Binding this site on a Bacillus phenylacetate degradation protein means covering a surface crowded with charged and polar side chains. Burying such groups costs them their water, so a binder must offer hydrogen bonds, opposite charges or close packing in return. The structures and binding effects described here are all computed, and none is measured.

Target sequence: MNNEEHEIHRKYHRHIFEKMEQEPFAQFLGIQLIEMGEGTAKAKLDVKNESMLNSHGTIHGAIIFALADYVFAAACNSYGKTAVGLSTTINFISAAKKDYRLEAEAMEEKRNNRIGWYKINVTCRGDLIATMEAIAYRKKEYFIEDRCQDE

The starting antibody Fv, which has no reliably predicted binding pose: VH: EVQLVESGGGLVQPGGSLRLSCAASGFTSSNSYMHWVRQAPGKGLEWVASIKTNNDRKSYADSVKGRFTISADTSKNTAYLQMNSLRAEDTAVYYCARYDFSTDGGKRVGPDSYYWGQGTLVTVSS VL: DIQMTQSPSSLSASVGDRVTITCRASQSIYDYLAWYQQKPGKAPKLLIYSATSLQSGVPSRFSGSRSGTDFTLTISSLQPEDFATYYCQQDSSYSGIWTFGQGTKVEIK

Here is the predicted structure of the unmutated complex.
């Protein structure tokens, strides 16, 4: 296991969290990052906007995917190393209604220098509404740096 | 030059309301958390509430949820604590505290900083 | 909820003694641990941030260390001005919530 990546996560946790929290698309949708661990993350979305519903009046599958994709991104970027999505497969299990909170959790199943494998669950009031499996491509570059040296 | 100044403390009856203010000056960072921390006479420090000034993210201690509301007016560099349904156990010195962090797109560009005001006394008594 | 267990709750020591105060977090808080000194009638004064970093203007006799979820404040040679109450505080970015230890009162023998 790469000890440097765990050290970067621990030292720069707040900065990585802040970068993920500032994602413009997540802010536009109202997605909130709740937790980020080493290869893990949790996020929530309170869907109150009518424009986020499908033609049947339930939460649009694209919104459910956006939440799942966001929490996946937080998890795979949690080491401060640039990671982008390579593949995702989502299964919609149950419909979810407006005015309830969606919760999502991502968990790393495995990673090597180039690839990370993730599993994501989306729930509403404890009920599973979607599952997603995702593969991240991991770049060599870190997006974290410390320009403030010792004083 | 950097200062936090609390105001609005005083004597209030149980069930009453009070609004505390924390005026901030001399700060250059827009990325900060404003916190309220209280200390009952002879007791330790107890965190009460926080607000992140750039996205309005709020958190509350369980002991005050539903009764207290934190808010901020960025145009006045001021945070507020609206305290409703006050109880005797809310009697304390209330401190305003601020945590600044400096980032540039996820990069740390300076040391973290914590600042405290001098406190304002709230007494809840018949 | 993150709990901070601080010990001891009080201690007596002589000028020149090495004093050690500990805090244990109930879960990982990374290095987001601060130490404060508080004298009666005053606001808390920051001593250590990020578990081990000495705040500007704080004497070098103060130091912080971490081992996992165990954090330690050490005063290498206690001075008369150091008798006060000390608090640890977690500041994990996870929730924006602060948690304080219950405090350690340091008294001069």
């Amino acid at each position: 296991m790469n000890n440097e990546e765990h050290e970067i996560h621990r030292k720069y946790h707040r900065h990585i969290f802040e970068k993920m929290e500032q994602e413009p698309f997540a802010q536009f949708l109202g997605i909130q990052l709740i937790e980020m661990g080493e290869g893990t993350a949790k996020a929530k979305l309170d869907v109150k906007n009518e424009s986020m519903l499908n033609s049947h009046g339930t939460i649009h599958g694209a919104i459910i995917f956006a939440l799942a994709d966001y929490v996946f991104a937080a998890a795979c970027n949690s080491y401060g190393k640039t990671a982008v999505g390579l593949s995702t497969t989502i299964n919609f299990i149950s419909a979810a209604k407006k005015d309830y909170r969606l919760e999502a959790e991502a968990m790393e199943e495995k990673r090597n220098n180039r690839i990370g494998w993730y599993k994501i669950n989306v729930t509403c009031r404890g009920d599973l509404i979607a599952t997603m499996e995702a593969i991240a491509y991991r770049k060599k570059e870190y997006f974290i740096e410390d320009r403030c040296q010792d004083e | 030059e950097v200062q936090l100044v609390e105001s609005g403390g005083g004597l209030v009856q149980p069930g009453g309301s009070l609004r505390l203010s924390c005026a901030a000056s001399g700060f250059t960072s827009s990325n900060s958390y404003m916190h309220w921390v209280r200390q009952a006479p002879g007791k330790g420090l107890e965190w009460v509430a926080s607000i992140k000034t750039n996205n309005d993210r709020k958190s509350y201690a369980d002991s005050v949820k539903g009764r207290f509301t934190i808010s901020a007016d960025t145009s006045k560099n001021t945070a507020y604590l609206q305290m409703n349904s006050l109880r005797a156990e809310d009697t304390a010195v209330y401190y305003c505290a601020r945590y600044d962090f400096s980032t540039d797109g996820g990069k740390r560009v300076g040391p973290d900083s914590y600042y405290w005001g001098q406190g304002t006394l709230v007494t809840v008594s018949s | 909820d993150i709990q901070m267990t601080q010990s001891p709750s009080s201690l007596s020591a002589s000028v020149g003694d090495r004093v050690t105060i500990t805090c244990r977090a109930s879960q990982s808080i990374y290095d987001y641990l601060a130490w404060y000194q508080q004298k009666p009638g005053k606001a808390p004064k920051l001593l250590i941030y990020s578990a081990t970093s000495l705040q500007s203007g704080v004497p070098s006799r103060f130091s912080g260390s971490r081992s996992g979820t165990d954090f330690t404040l050490t005063i290498s040679s206690l001075q008369p001005e150091d008798f006060a109450t000390y608090y640890c505080q977690q500041d994990s970015s996870y929730s924006g919530i602060w948690t304080f230890g219950q405090g350690t009162k340091v008294e001069i023998k």

HC and LC mark heavy- and light-chain residues, numbered sequentially along each chain. Residues without a chain label belong to the target. Each mutant is built on the running best and compared with it.

## Mutant 1

With HC p.Tyr114Trp + LC p.Tyr30Ser, predicted affinity decreases. One aromatic side chain grows in CDR-H3 and another is removed from CDR-L1. Neither design has a dependable pose, so contacts cannot explain the loss. The starting design remains the running best.

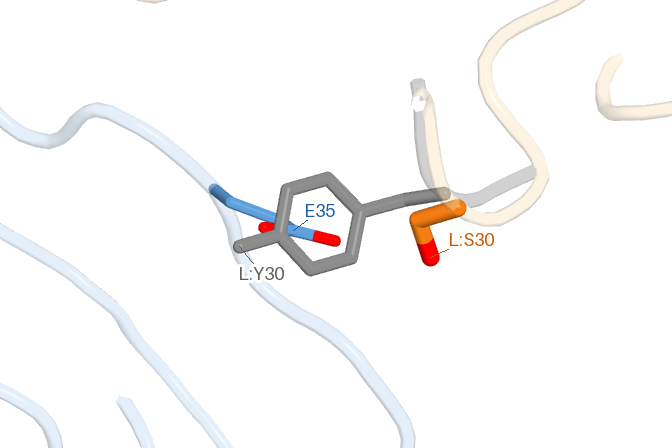
LC p.Tyr30Ser with target Glu35, showing the old side chain in gray, the new one in orange and the target in blue. Dashes in these pictures mark polar contacts in a single prediction; the text goes by what most predictions agree on, which may be fewer bonds.

## Mutant 2

LC p.Tyr94Asn is predicted to stabilize the complex. A credible pose now emerges, with LC Asn94 of CDR-L3 resting against Phe17. The smaller side chain may let the loop approach the target helix, although the tyrosine has no reliable contacts for comparison. The mutation is carried forward.

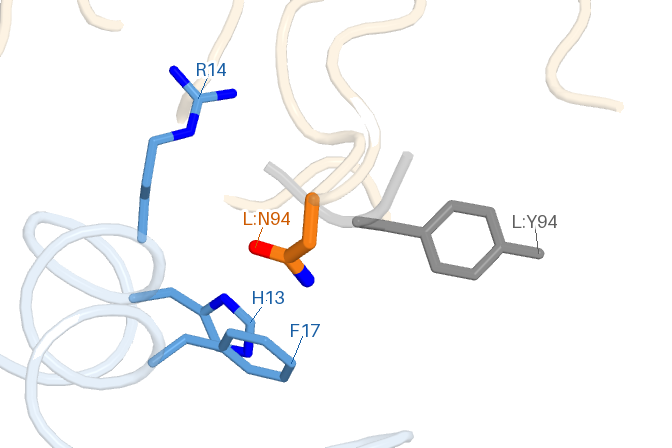
LC p.Tyr94Asn with target His13, Arg14 and Phe17.

## Mutant 3

HC p.Thr103Leu + p.Val109Pro, both in CDR-H3, increases predicted affinity. HC Leu103 reaches His15, where the threonine had no lasting contact. HC Pro109 keeps the valine's packing on His15 and Ile144 and adds Tyr12 and Arg147, while giving up a backbone hydrogen bond to Glu145. Elsewhere, HC Tyr33 gains a hydrogen bond to Glu18, as does the HC Gly110 backbone to Arg147.

Broader nonpolar packing and a stiffer loop may both help, but their shares cannot be separated. Both mutations join the running best.

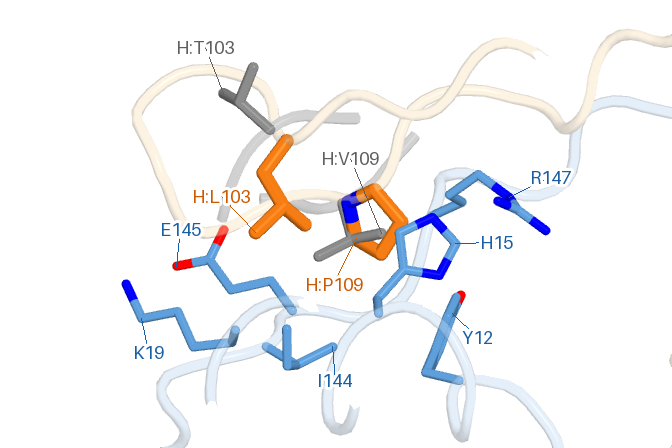
HC p.Thr103Leu + p.Val109Pro with target Tyr12, His15, Ile144 and Arg147.

## Mutant 4

HC p.Tyr99Glu + LC p.Ser93Met is predicted to destabilize the complex. In the running best, HC Tyr99 packs against and hydrogen-bonds to Arg14, which LC Ser93 only grazes. The mutant has no trustworthy pose. Glutamate offers a complementary charge but may be a poor substitute for the ring, or methionine may crowd the site. Neither is kept.

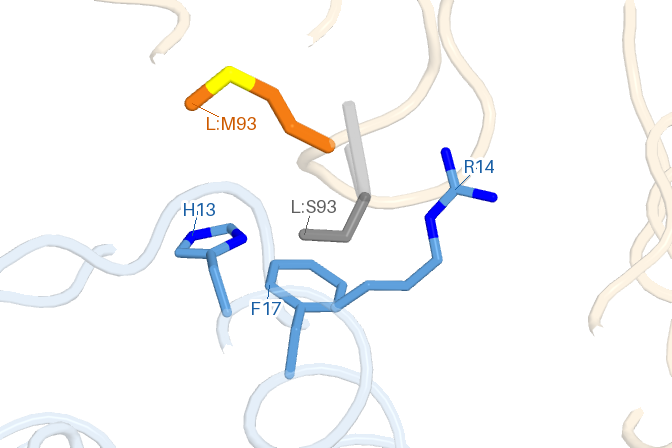
LC p.Ser93Met with target His13, Arg14 and Phe17.

## Mutant 5

Predicted affinity decreases sharply with HC p.Arg57Asp + LC p.Tyr30Phe + LC p.Asp91Asn. The pose becomes uncertain, and the mutant is dropped. Each mutation removes a polar partner: HC Arg57 forms a salt bridge with Glu21, LC Tyr30 hydrogen-bonds to His9, and LC Asp91 forms a salt bridge with Arg14. Any of these losses could be responsible.

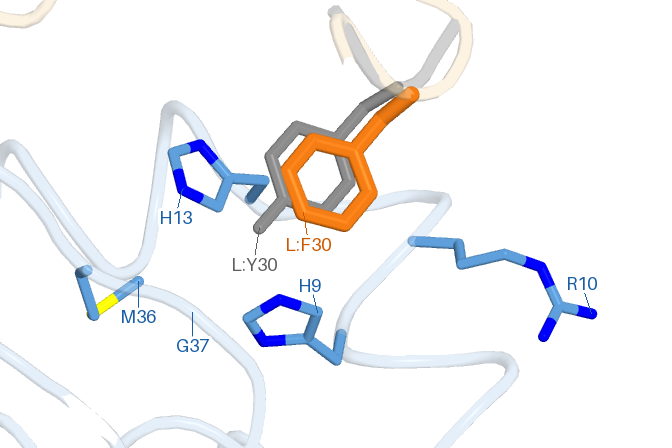
LC p.Tyr30Phe with target His9, Arg10 and His13.

## Mutant 6

HC p.Asn55His + p.Lys107Arg + p.Gly110Ser leaves predicted affinity about the same. HC His55 only brushes Glu21 and Gln27, little more than the asparagine did. The CDR-H3 substitutions lose backbone hydrogen bonds to Glu145 and Arg147, and the bonds from HC Tyr33 to Glu18 and LC Tyr32 to the Lys11 backbone also go. A new bond from HC Asp112 to His15 may partly compensate. The running best stands.

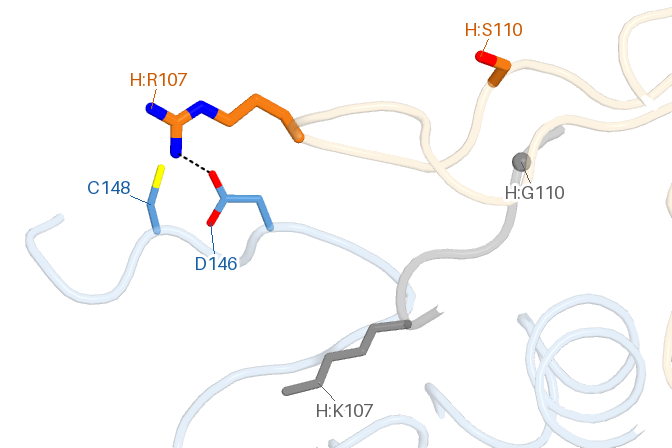
HC p.Lys107Arg + p.Gly110Ser with target Asp146 and Cys148.

## Mutant 7

For HC p.Asn55Asp + p.Tyr114Ala, predicted affinity is essentially unchanged. The original residues make only glancing contact with Glu21 and Arg14, respectively, and their replacements make none that persists. HC Tyr33 and LC Tyr32 again lose their bonds to Glu18 and Lys11, while CDR-H3 gains contacts with Arg14, Lys19 and Ile144. These shifts may cancel, and the mutations are not retained.

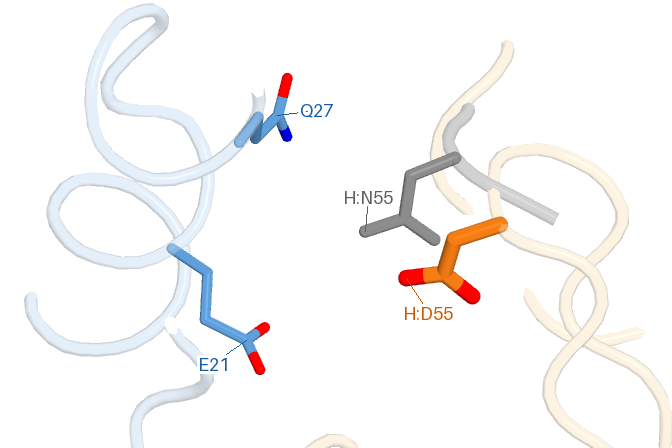
HC p.Asn55Asp with target Glu21 and Gln27.

## Mutant 8

HC p.Asp56Gly is predicted to be roughly neutral. Neither residue at this CDR-H2 position holds a contact with the target. A salt bridge appears between HC Arg108 and Asp150 without evident benefit, and the running best stays as it is.

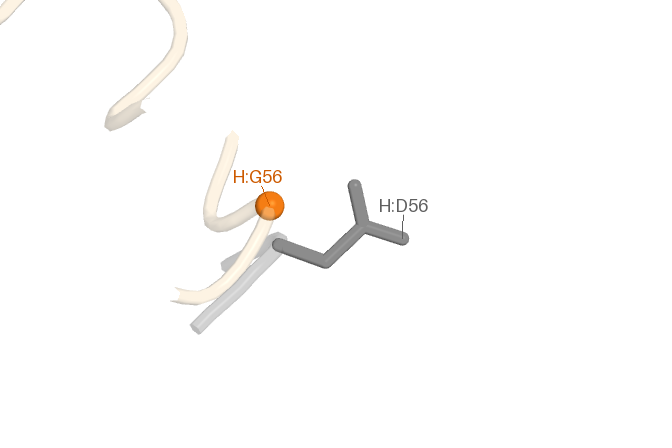
HC p.Asp56Gly, with no target residue close enough to be drawn.

## Mutant 9

LC p.Asp31Asn + p.Tyr32Glu + p.Ser93Val is predicted to stabilize the complex strongly. LC Asp31 only skimmed Arg10, whereas LC Asn31 takes over the hydrogen bond to the Lys11 backbone from LC Tyr32. LC Glu32 still packs on His13 and Arg14, and hydrogen-bonds to His13 and the Arg14 backbone. Its negative charge plausibly suits this basic stretch of helix. LC Val93 turns the serine's marginal contact into packing on Arg14 and Phe17.

Elsewhere, HC Asn55 bonds to Glu21, and LC Asn94 now meets Glu35 and bonds to the Met36 backbone. HC Tyr99 loses its hydrogen bond to Arg14, and a potentially repulsive approach of LC Arg66 to Arg10 disappears. The gain belongs to the three mutations as a set, and all are carried forward.

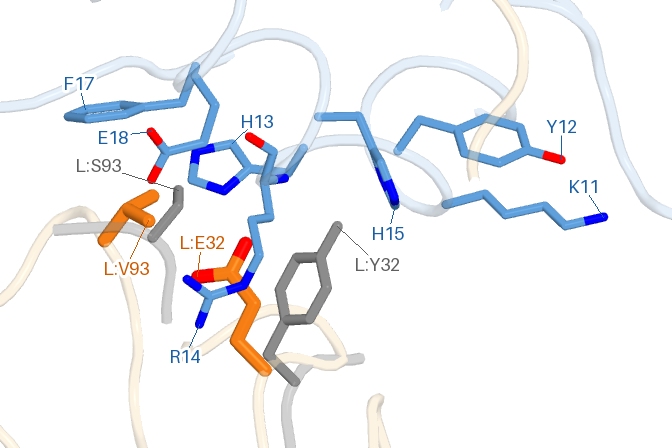
LC p.Tyr32Glu + p.Ser93Val with target Lys11, His13, Arg14 and Phe17.

## Mutant 10

HC p.Tyr99Arg + HC p.Pro109Phe + LC p.Tyr30Phe causes a large decrease in predicted affinity. No reliable pose remains. Arginine in place of HC Tyr99 could repel Arg14, phenylalanine may not fit where HC Pro109 nestles against Tyr12, His15 and Ile144, and LC Phe30 lacks the hydroxyl to bond with His9. The set is discarded.

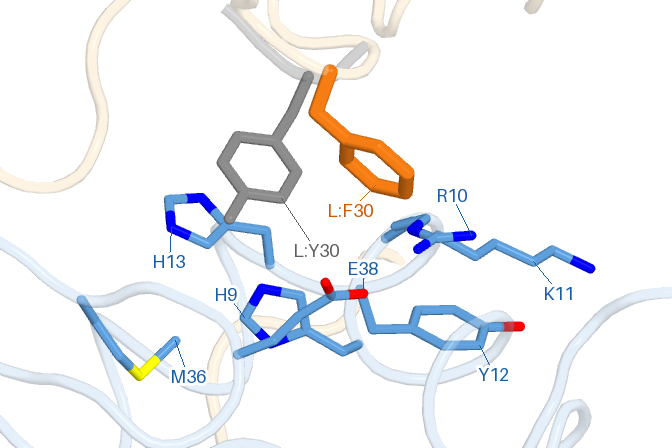
LC p.Tyr30Phe with target His9, Arg10, Tyr12 and His13.

## Mutant 11

With HC p.Phe101Tyr, predicted affinity barely moves. The ring stays on Glu18 and trades His15 for Gln22. HC Tyr99 regains its bond to Arg14 and HC Arg57 packs on Ile34, with no net gain. The extra hydroxyl seems tolerated, but the running best keeps phenylalanine.

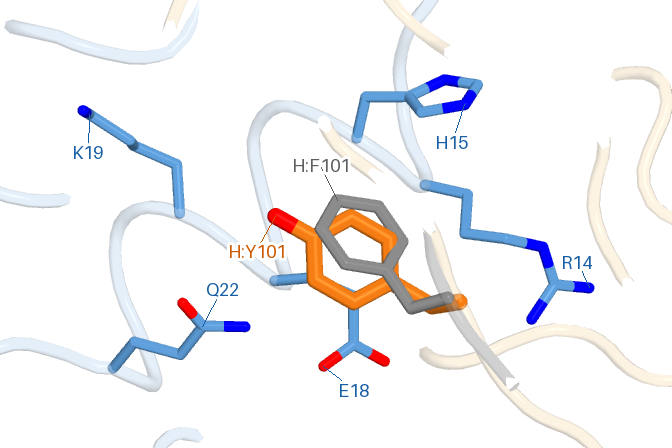
HC p.Phe101Tyr with target His15, Glu18 and Gln22.

## Mutant 12

HC p.Tyr99His + HC p.Pro111Arg + LC p.Asn94His is predicted to destabilize the complex substantially. HC His99 hardly reaches Arg14, on which the tyrosine packed, and HC Arg111 loses the proline's faint contact with Arg147. LC His94 lies against Phe17, giving up Glu35 and the Met36 backbone bond. Hydrogen bonds from HC Tyr33 to Glu18 and HC Asn55 to Glu21 also vanish, suggesting a broadly loosened interface. None of the three is kept.

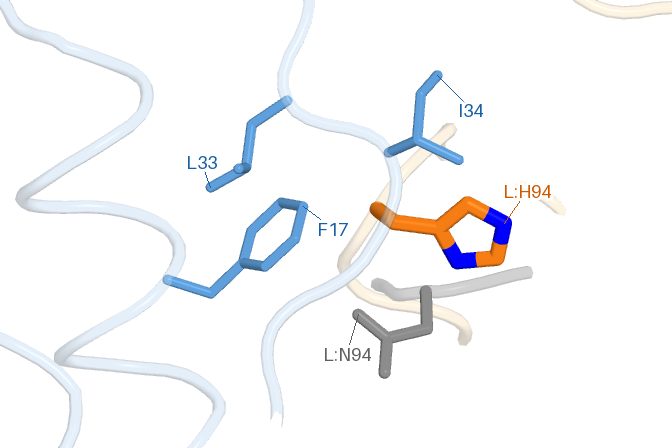
LC p.Asn94His with target Phe17, Leu33 and Ile34.

## Mutant 13

With HC p.Tyr99Pro + HC p.Phe101Leu + LC p.Tyr30Phe, predicted affinity decreases markedly. HC Pro99 loses Arg14, while HC Leu101 packs on Arg14 and Glu18 but leaves His15. LC Phe30 preserves the packing on His9, Arg10 and His13 without the hydrogen bond to His9. HC Tyr114 gains a bond to Arg14 and HC Tyr33 loses its bond to Glu18. Either tyrosine replacement could underlie the loss, as could the leucine, and the running best is retained.

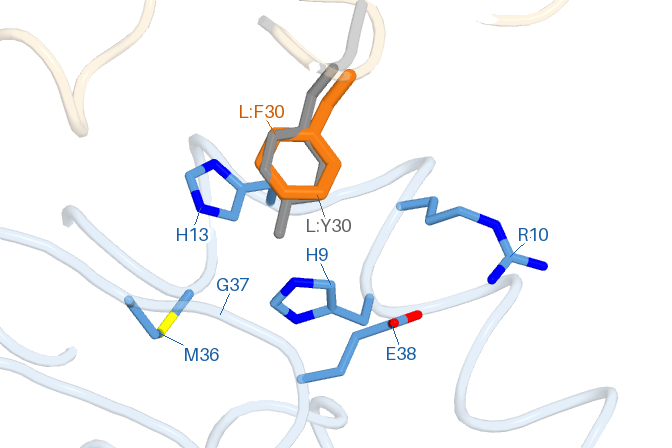
LC p.Tyr30Phe with target His9, Arg10, His13 and Met36.

## Mutant 14

HC p.Asn31Val + HC p.Arg57Glu + LC p.Tyr30Phe is predicted to destabilize the complex severely. The pose is no longer dependable. In the running best, HC Asn31 packs on Gln22, HC Arg57 packs on Gln32 and bonds to the Leu33 backbone, and LC Tyr30 bonds to His9. An acid near Glu21 and the missing hydroxyl are both plausible causes. The mutant is set aside.

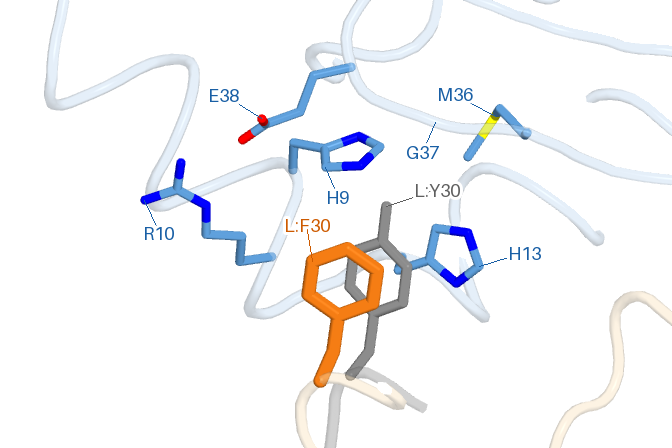
LC p.Tyr30Phe with target His9, Arg10, His13 and Glu38.

## What the predictions favor

The best design overall is mutant 9, which carries HC p.Thr103Leu + p.Val109Pro and LC p.Asp31Asn + p.Tyr32Glu + p.Ser93Val + p.Tyr94Asn. It has a confidently modelled interface and far higher predicted affinity than the start.

Final sequence: VH: EVQLVESGGGLVQPGGSLRLSCAASGFTSSNSYMHWVRQAPGKGLEWVASIKTNNDRKSYADSVKGRFTISADTSKNTAYLQMNSLRAEDTAVYYCARYDFSLDGGKRPGPDSYYWGQGTLVTVSS VL: DIQMTQSPSSLSASVGDRVTITCRASQSIYNELAWYQQKPGKAPKLLIYSATSLQSGVPSRFSGSRSGTDFTLTISSLQPEDFATYYCQQDSVNSGIWTFGQGTKVEIK

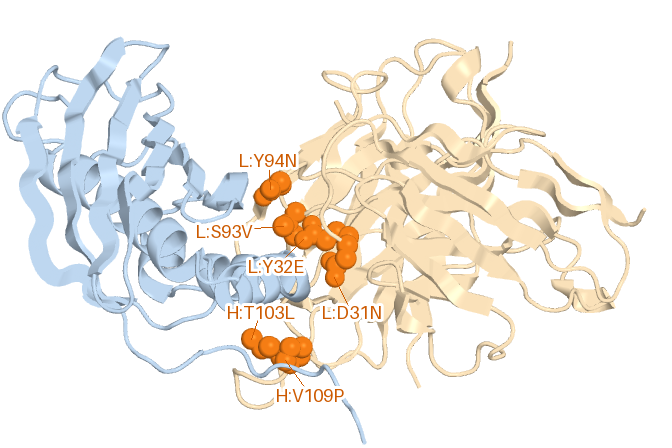
The final complex, with the target in pale blue, the binder in pale orange and the mutated side chains as orange spheres.

The predictions favor a binder that matches the charges along the target helix. At the basic end, LC Asp91 pairs with Arg14, LC Glu32 bonds to His13 and LC Asn31 bonds to the Lys11 backbone. Farther along, HC Lys52 pairs with Glu18 and Glu21, supported by hydrogen bonds from HC Tyr33 and HC Asn55.

Around these polar contacts, they favor nonpolar packing: LC Val93 on Arg14 and Phe17, an aromatic ring at HC 101 on Glu18, HC Leu103 on Ile144, and HC Pro109 on Tyr12, His15 and Ile144. A compact polar side chain suits LC 94, and p.Tyr94Asn is the only improvement isolated to a single mutation.

Avoid replacing HC Tyr99, removing the hydroxyl of LC Tyr30, or making HC Arg57 acidic. Every mutant with one of these changes has lower predicted affinity, although each also carries other mutations. The changes tried at HC 55 and HC 56 offer no predicted gain.